User: The target is an EthD domain-containing protein from Alphaproteobacteria.

Target sequence: MPAAFFIVRATVTDPAKRAAFDAWYSREHVPDAVKSFGATRAWRYWSLTEPSLHHAMYQFPDQDALDRAMSGPHLDRLIADFNRDWPDETRTREMLVLAEEFVP

Starting nanobody sequence: QVQLVESGGGLVQAGGSLRLSCGASGTISRIDTAGWYRQASGKQRELVASIYLSGSTNYADSVKGRFTISRDNAKNTVYLQMNSLKPEDTAVYYCKALVRLRDDSPFYWGQGTQVTVSS

In silico complex, binder last:
């Protein structure tokens, strides 16, 4: 079964907020999301080409696990937590199924 | 700014059929990923069926073979065809969708539509 992924892209337009956003996401939000989703791994990125753009990526063992996480009660709570602390920051989302992993 | 509106609920005898619809209203928007959920009195809300833009679908075991989720992208609408209904299908049915806006893609819940299946 191919791995699946959930990606959340947040835009932190105000540069003055980015350090606090970075710390909050690392200390609080990613650990909570990984535990709540049952994700197997997670990564966080700041974009090099769009400095306002933060990515969080969560890996799941397969699409069934992703679908259960997206349909479960924890997603709504995690969104509410984000909105409470970061009311001005918009997000886009993506769900992916691994087509190929190439290891050189 | 966006509302998901469910319709098609009602009272039906066991063995009957209903078709639920979920559409987005308000601003120009696109329903991307969508799902139907149900909550029976005193129970937790559970996923019934989901559909991606790719056409990939998922169903709860309890409804496989009886329910079909579908979408009409031209109408920006998602449907749940419910056949061979049983009293245990009685619940409030909710639409939840990832809705594409200009700078955002939030999840929205509909307000729910009651489905009651009498024996």
């Amino acid at each position: 079964m191919p791995a699946a992924f959930f990606i959340v892209r947040a835009t932190v337009t105000d540069p003055a907020k980015r350090a606090a956003f970075d710390a909050w996401y690392s200390r609080e939000h990613v650990p909570d999301a990984v535990k709540s989703f049952g994700a197997t791994r997670a990564w966080r990125y700041w974009s090099l080409t769009e400095p306002s753009l933060h990515h969080a990526m969560y890996q799941f063992p397969d699409q069934d696990a992703l679908d259960r996480a997206m349909s479960g009660p924890h997603l709504d709570r995690l969104i509410a937590d984000f909105n409470r602390d970061w009311p001005d920051e918009t997000r886009t989302r993506e769900m992916l199924v691994l087509a190929e992993e190439f290891v050189p | 700014q966006v509302q998901l509106v469910e319709s098609g609920g009602g009272l039906v005898q066991a063995g009957g059929s209903l078709r639920l619809s979920c559409g987005a209203s308000g601003t120009i928007s696109r329903i991307d990923t969508a799902g139907w959920y149900r909550q029976a009195s005193g129970k937790q809300r559970e996923l019934v069926a989901s559909i991606y833009l790719s056409g990939s679908t998922n169903y709860a075991d309890s409804v496989k073979g009886r329910f079909t989720i579908s979408r009409d992208n031209a109408k920006n609408t998602v449907y749940l065809q419910m056949n061979s209904l049983k009293p245990e299908d009685t619940a409030v049915y909710y639409c939840k969708a990832l809705v594409r806006l200009r700078d955002d893609s939030p999840f929205y819940w509909g307000q729910g539509t009651q489905v009651t299946v009498s024996s």

All structures and binding outcomes here are computed rather than measured.

Will the target be bound less tightly after changing the binder's D to N at position 104?

Expert: Yes, less tightly, the prediction says. In CDR3, D104 rests against target T90 and hydrogen bonds to the backbone of target R91. The mutant has no reliable pose, but the neutral amide may be a poorer hydrogen bond acceptor. The starting design remains the running best.

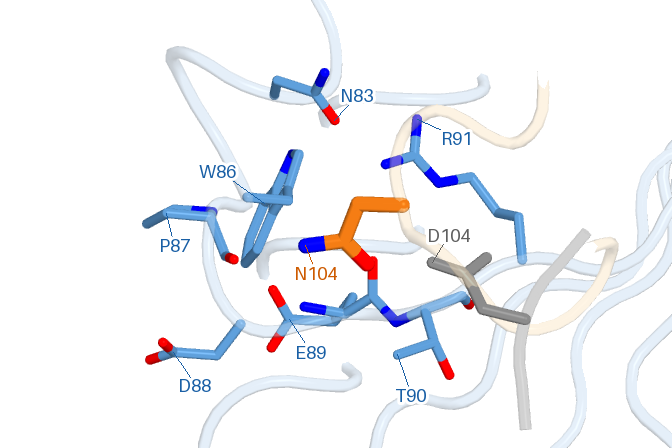
D to N at position 104, overlaid on the earlier pose near target T90 and R91, with the old side chain gray, the new one orange and target residues blue. Dashes in these pictures mark polar contacts in a single prediction; some don't hold up in repeat predictions, and the text doesn't count them.

User: In the model, does S to K at position 105 tighten or loosen the complex?

Expert: It loosens the modelled complex greatly. S105 in CDR3 lies along a target strand, hydrogen bonding with R91 and R93. The mutant cannot be placed confidently; lysine's positive charge may be unwelcome beside those arginines.

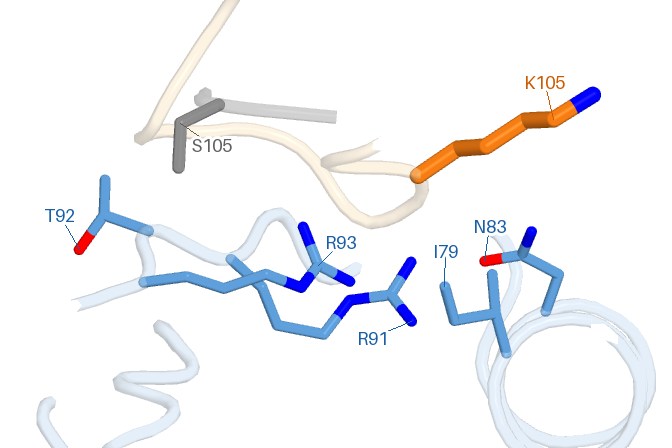
S to K at position 105, overlaid on the earlier pose near target R91, T92 and R93.

User: What's the verdict on F to Q at position 107?

Expert: Unfavourable, with much weaker predicted binding. F107 in CDR3 nestles against target L75, I79, R93 and M95. No dependable pose emerges with glutamine, which is probably too polar for this largely greasy patch.

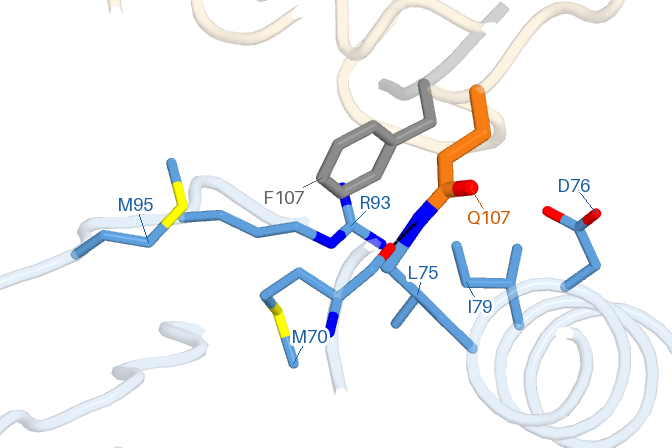
F to Q at position 107, with target L75, I79, R93 and M95.

User: State how F to N at position 107 alters the interaction.

Expert: The predicted interaction is sharply diminished. The pose is again uncertain, but asparagine, polar and shorter still, presumably cannot replace the ring against target L75 and I79.

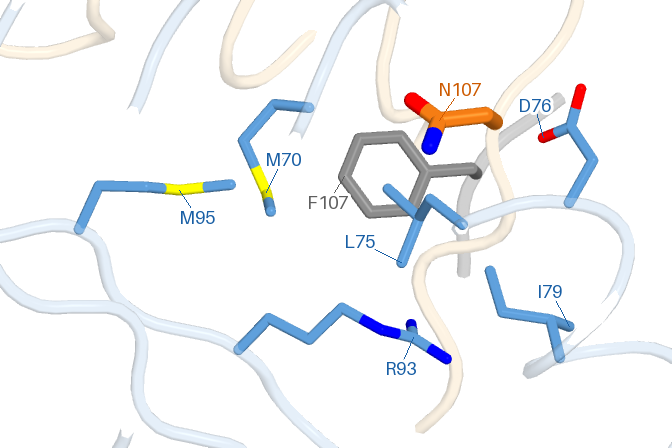
F to N at position 107, with target L75, I79, R93 and M95.

User: Predict the consequence of N to R at position 58 for target engagement.

Expert: Stronger engagement is expected, and this mutant becomes the running best. N58 in CDR2 only grazes target D67, whereas arginine lies against it and forms a salt bridge with target D64. Reaching this acidic side of the helix seems to outweigh the like charge of nearby target R68. Elsewhere, binder R100 gains a salt bridge to target E94.

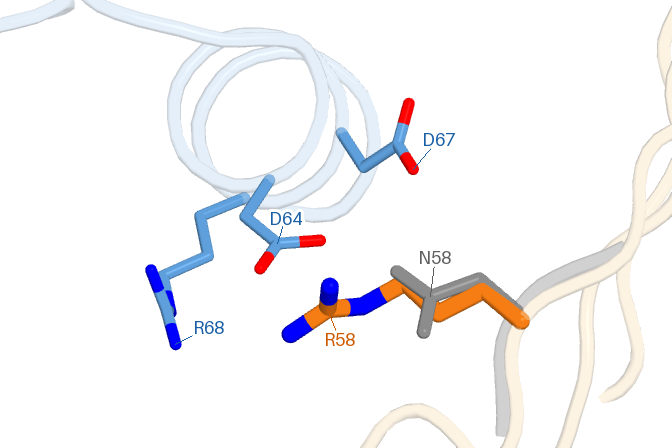
N to R at position 58, with target D64, D67 and R68.

User: Does R to T at position 100 leave binding intact?

Expert: No, it impairs predicted binding. Threonine at this CDR3 position gives up the salt bridge to target E94 and finds no lasting contact, probably because it is short and uncharged. Binder S56 also loses its hydrogen bond to target Q63.

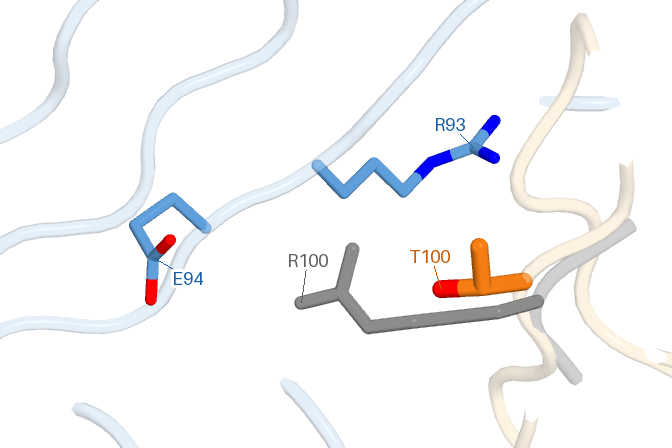
R to T at position 100, with target R93 and E94.

User: Will the target be bound less tightly after R to P at position 58?

Expert: Yes, less tightly in the model. Proline still touches target D67 but cannot pair with D64. The binder shifts, and its R100 loses the salt bridge to target E94. Both the missing charge and proline's rigid backbone could contribute, and R58 stays.

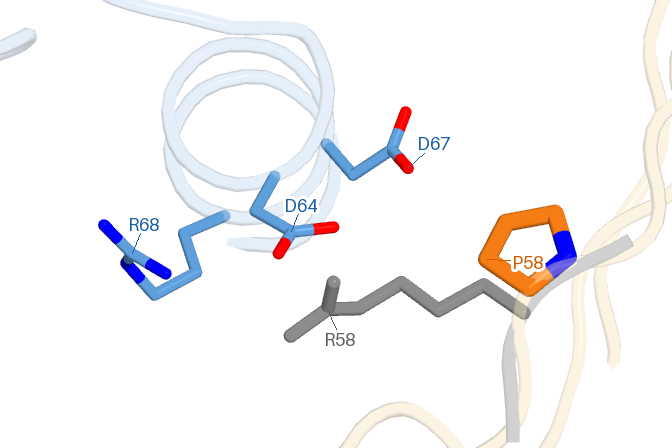
R to P at position 58, with target D64, D67 and R68.

User: Does S to R at position 105 tighten or loosen the modelled complex?

Expert: It loosens the modelled complex severely. Serine's hydrogen bonds to target R91 and R93 give way to an uncertain pose. As with lysine, a positive charge seems ill suited to this strand.

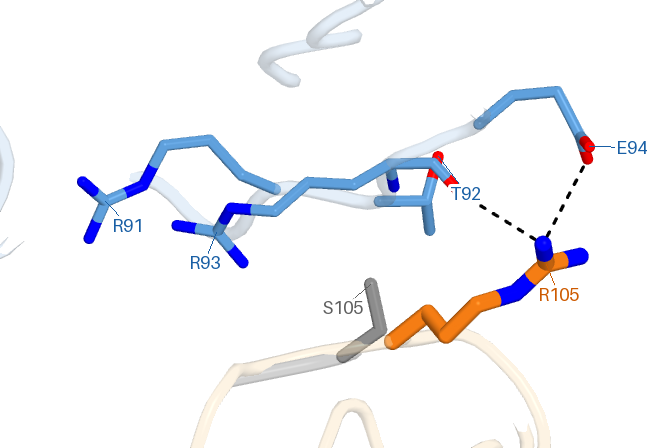
S to R at position 105, with target R91 through E94.

User: What's the verdict on L to Y at position 98?

Expert: Unfavourable, with far weaker binding expected. L98 in CDR3 sits against target R93. The mutant has no trustworthy pose, perhaps because tyrosine's larger ring does not fit there.

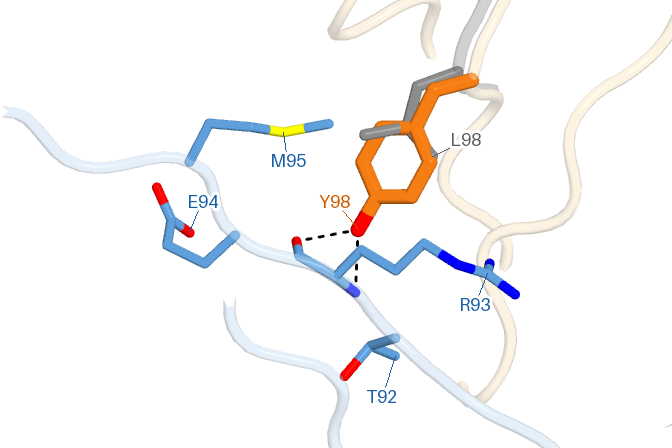
L to Y at position 98, with target T92 through M95.

User: State how L to I at position 98 alters the interaction.

Expert: The computed interaction is diminished. Isoleucine touches target M95 instead of R93. Binder R100 loses its salt bridge to target E94, and binder S105 its hydrogen bond to the backbone of target R93. Since only the branching changes, shape appears to matter here.

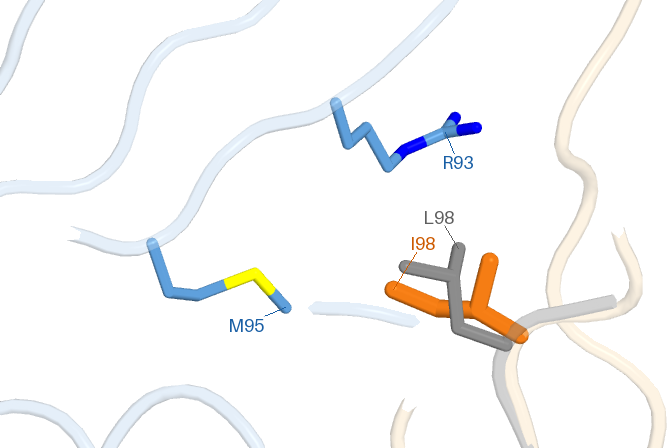
L to I at position 98, with target R93 and M95.

User: Predict the consequence of S to R at position 56 for target engagement.

Expert: Much weaker engagement is predicted. S56 in CDR2 hydrogen bonds to target Q63. Arginine instead leans on Q63 and forms salt bridges with target D64 and D67, while binder Y37 gains a hydrogen bond to the backbone of target S71. These contacts look helpful and do not explain the result.

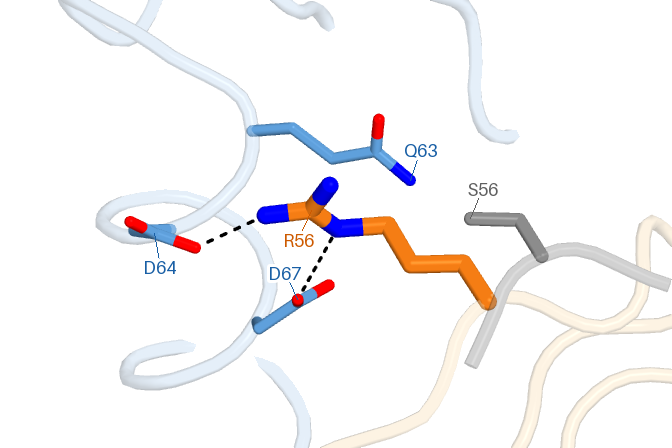
S to R at position 56, with target Q63, D64 and D67.

User: Does K to G at position 96 leave binding intact?

Expert: No, it badly impairs modelled binding. Framework residue K96 forms a salt bridge with target D76, and the mutant finds no convincing pose. Glycine removes the charge and may also loosen the base of CDR3.

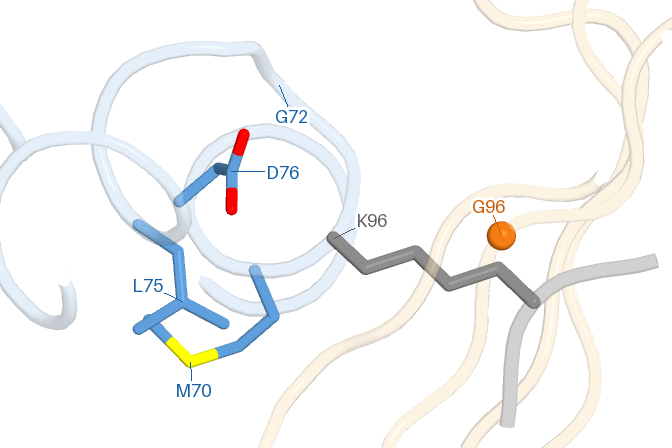
K to G at position 96, with target M70, L75 and D76.

User: Will the target be bound less tightly after S to W at position 105?

Expert: No, more tightly by prediction, so W105 joins R58 in the running best. Tryptophan keeps the hydrogen bonds from its own backbone to target R91 and R93, and lays its ring against T92 and R93. That broad, uncharged surface apparently outweighs losing serine's bond to the R93 backbone and the salt bridge between binder R100 and target E94.

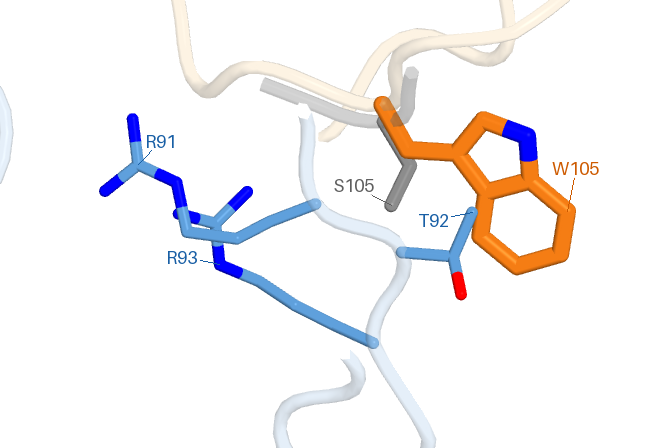
S to W at position 105, with target R91, T92 and R93.

User: In the model, does F to L at position 107 tighten or loosen the complex?

Expert: It loosens the predicted complex greatly. Phenylalanine spans target L75, I79 and R93, whereas leucine meets D76 and I79. Being hydrophobic seems insufficient without the ring's size and shape.

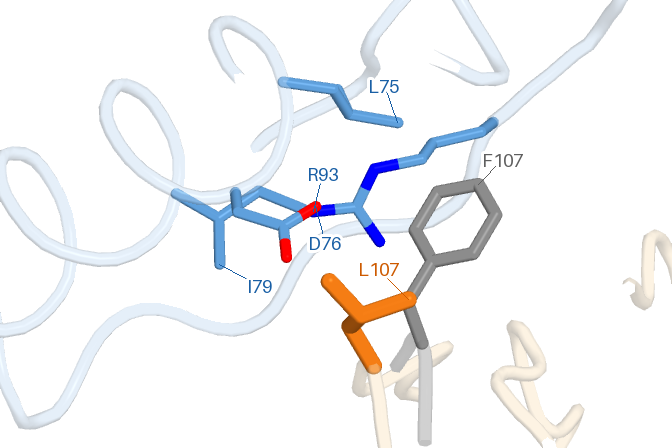
F to L at position 107, with target L75, D76, I79 and R93.

User: What's the verdict on F to H at position 107?

Expert: Unfavourable, with computed binding far weaker. The mutant cannot be positioned reliably. Histidine is aromatic, but its smaller, more polar ring probably suits target L75 and I79 poorly.

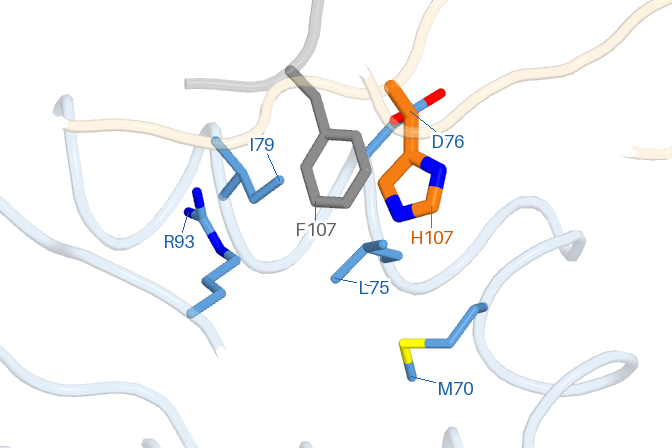
F to H at position 107, with target L75, I79 and R93.

User: State how W to N at position 105 alters the interaction.

Expert: The modelled interaction is greatly diminished. Asparagine keeps the contacts with target R91, T92 and R93 and adds a hydrogen bond to the R93 backbone, so local contacts do not explain the drop. Elsewhere, binder D104 gains a salt bridge to target R93, and binder F107 reaches target M95. However, binder S56, K96 and D103 lose their links to target Q63, D76 and T90, respectively. Tryptophan may help seat the wider interface.

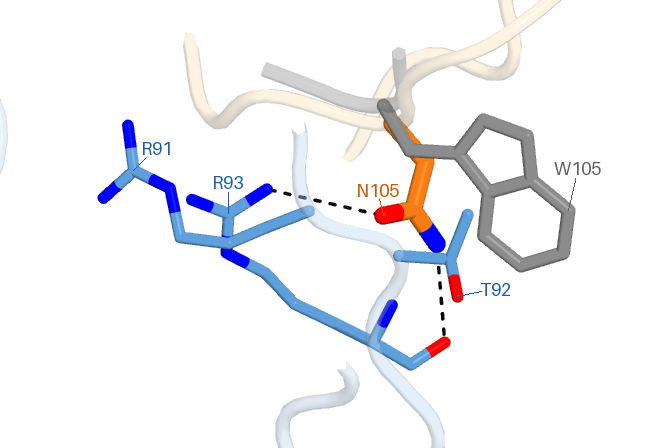
W to N at position 105, with target R91, T92 and R93.

User: Predict the consequence of Y to S at position 52 for target engagement.

Expert: Far weaker engagement is expected. Y52 in CDR2 hydrogen bonds to target D67 and presses against target M95. Serine yields no settled pose; it keeps a hydroxyl but probably lacks the reach for either role.

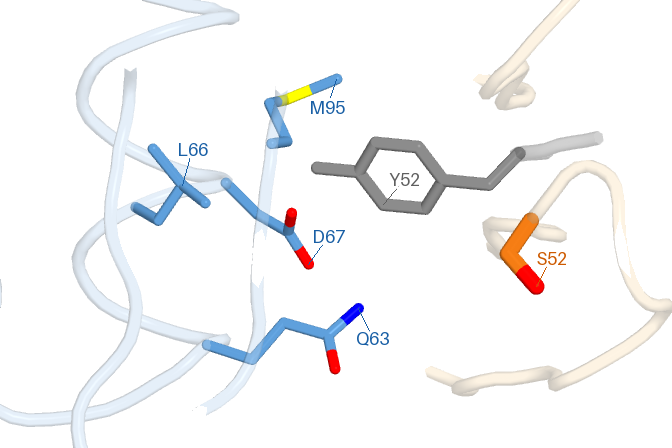
Y to S at position 52, with target Q63, L66, D67 and M95.

User: Which design is best overall, and what does this target want from a binder?

Expert: The best carries two substitutions, N to R at position 58 and S to W at position 105. It is predicted to bind far better than the start, with a confidently modelled interface.

Final sequence: QVQLVESGGGLVQAGGSLRLSCGASGTISRIDTAGWYRQASGKQRELVASIYLSGSTRYADSVKGRFTISRDNAKNTVYLQMNSLKPEDTAVYYCKALVRLRDDWPFYWGQGTQVTVSS

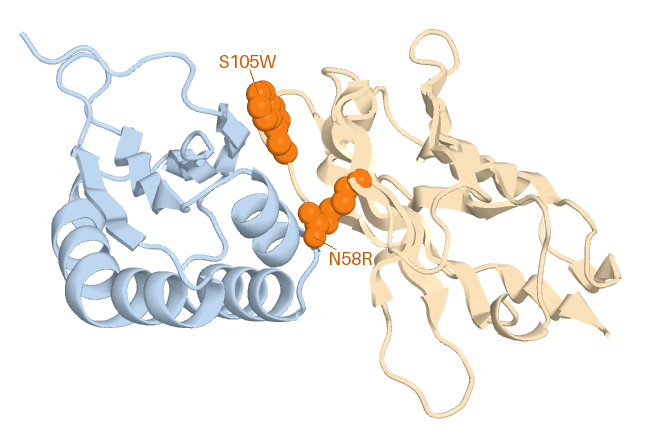
The final complex, with the target pale blue, the binder pale orange and the substituted side chains R58 and W105 as orange spheres.

The predictions favor a binder that complements both the target's acidic helical surface and its arginine-bearing strand. Facing the helices, they favor arginine at binder position 58 for target D64 and D67, lysine at 96 for target D76, tyrosine at 52 between target D67 and M95, and a small serine at 56 for target Q63.

Along the strand, they favor aspartate at binder position 104, leucine at 98, and tryptophan at 105, which combines backbone hydrogen bonds with broad packing. Phenylalanine at 107 joins the two regions and outperforms every replacement tried. Arginine is preferred to threonine at 100, although its salt bridge is absent from the final model.

They disfavor positive charge at 105, smaller or polar residues at 107, extra bulk or altered branching at 98, proline at 58, and trimming the side chains at 52 or 96. They also disfavor arginine at 56 alongside R58, where added salt bridges come with much weaker predicted binding.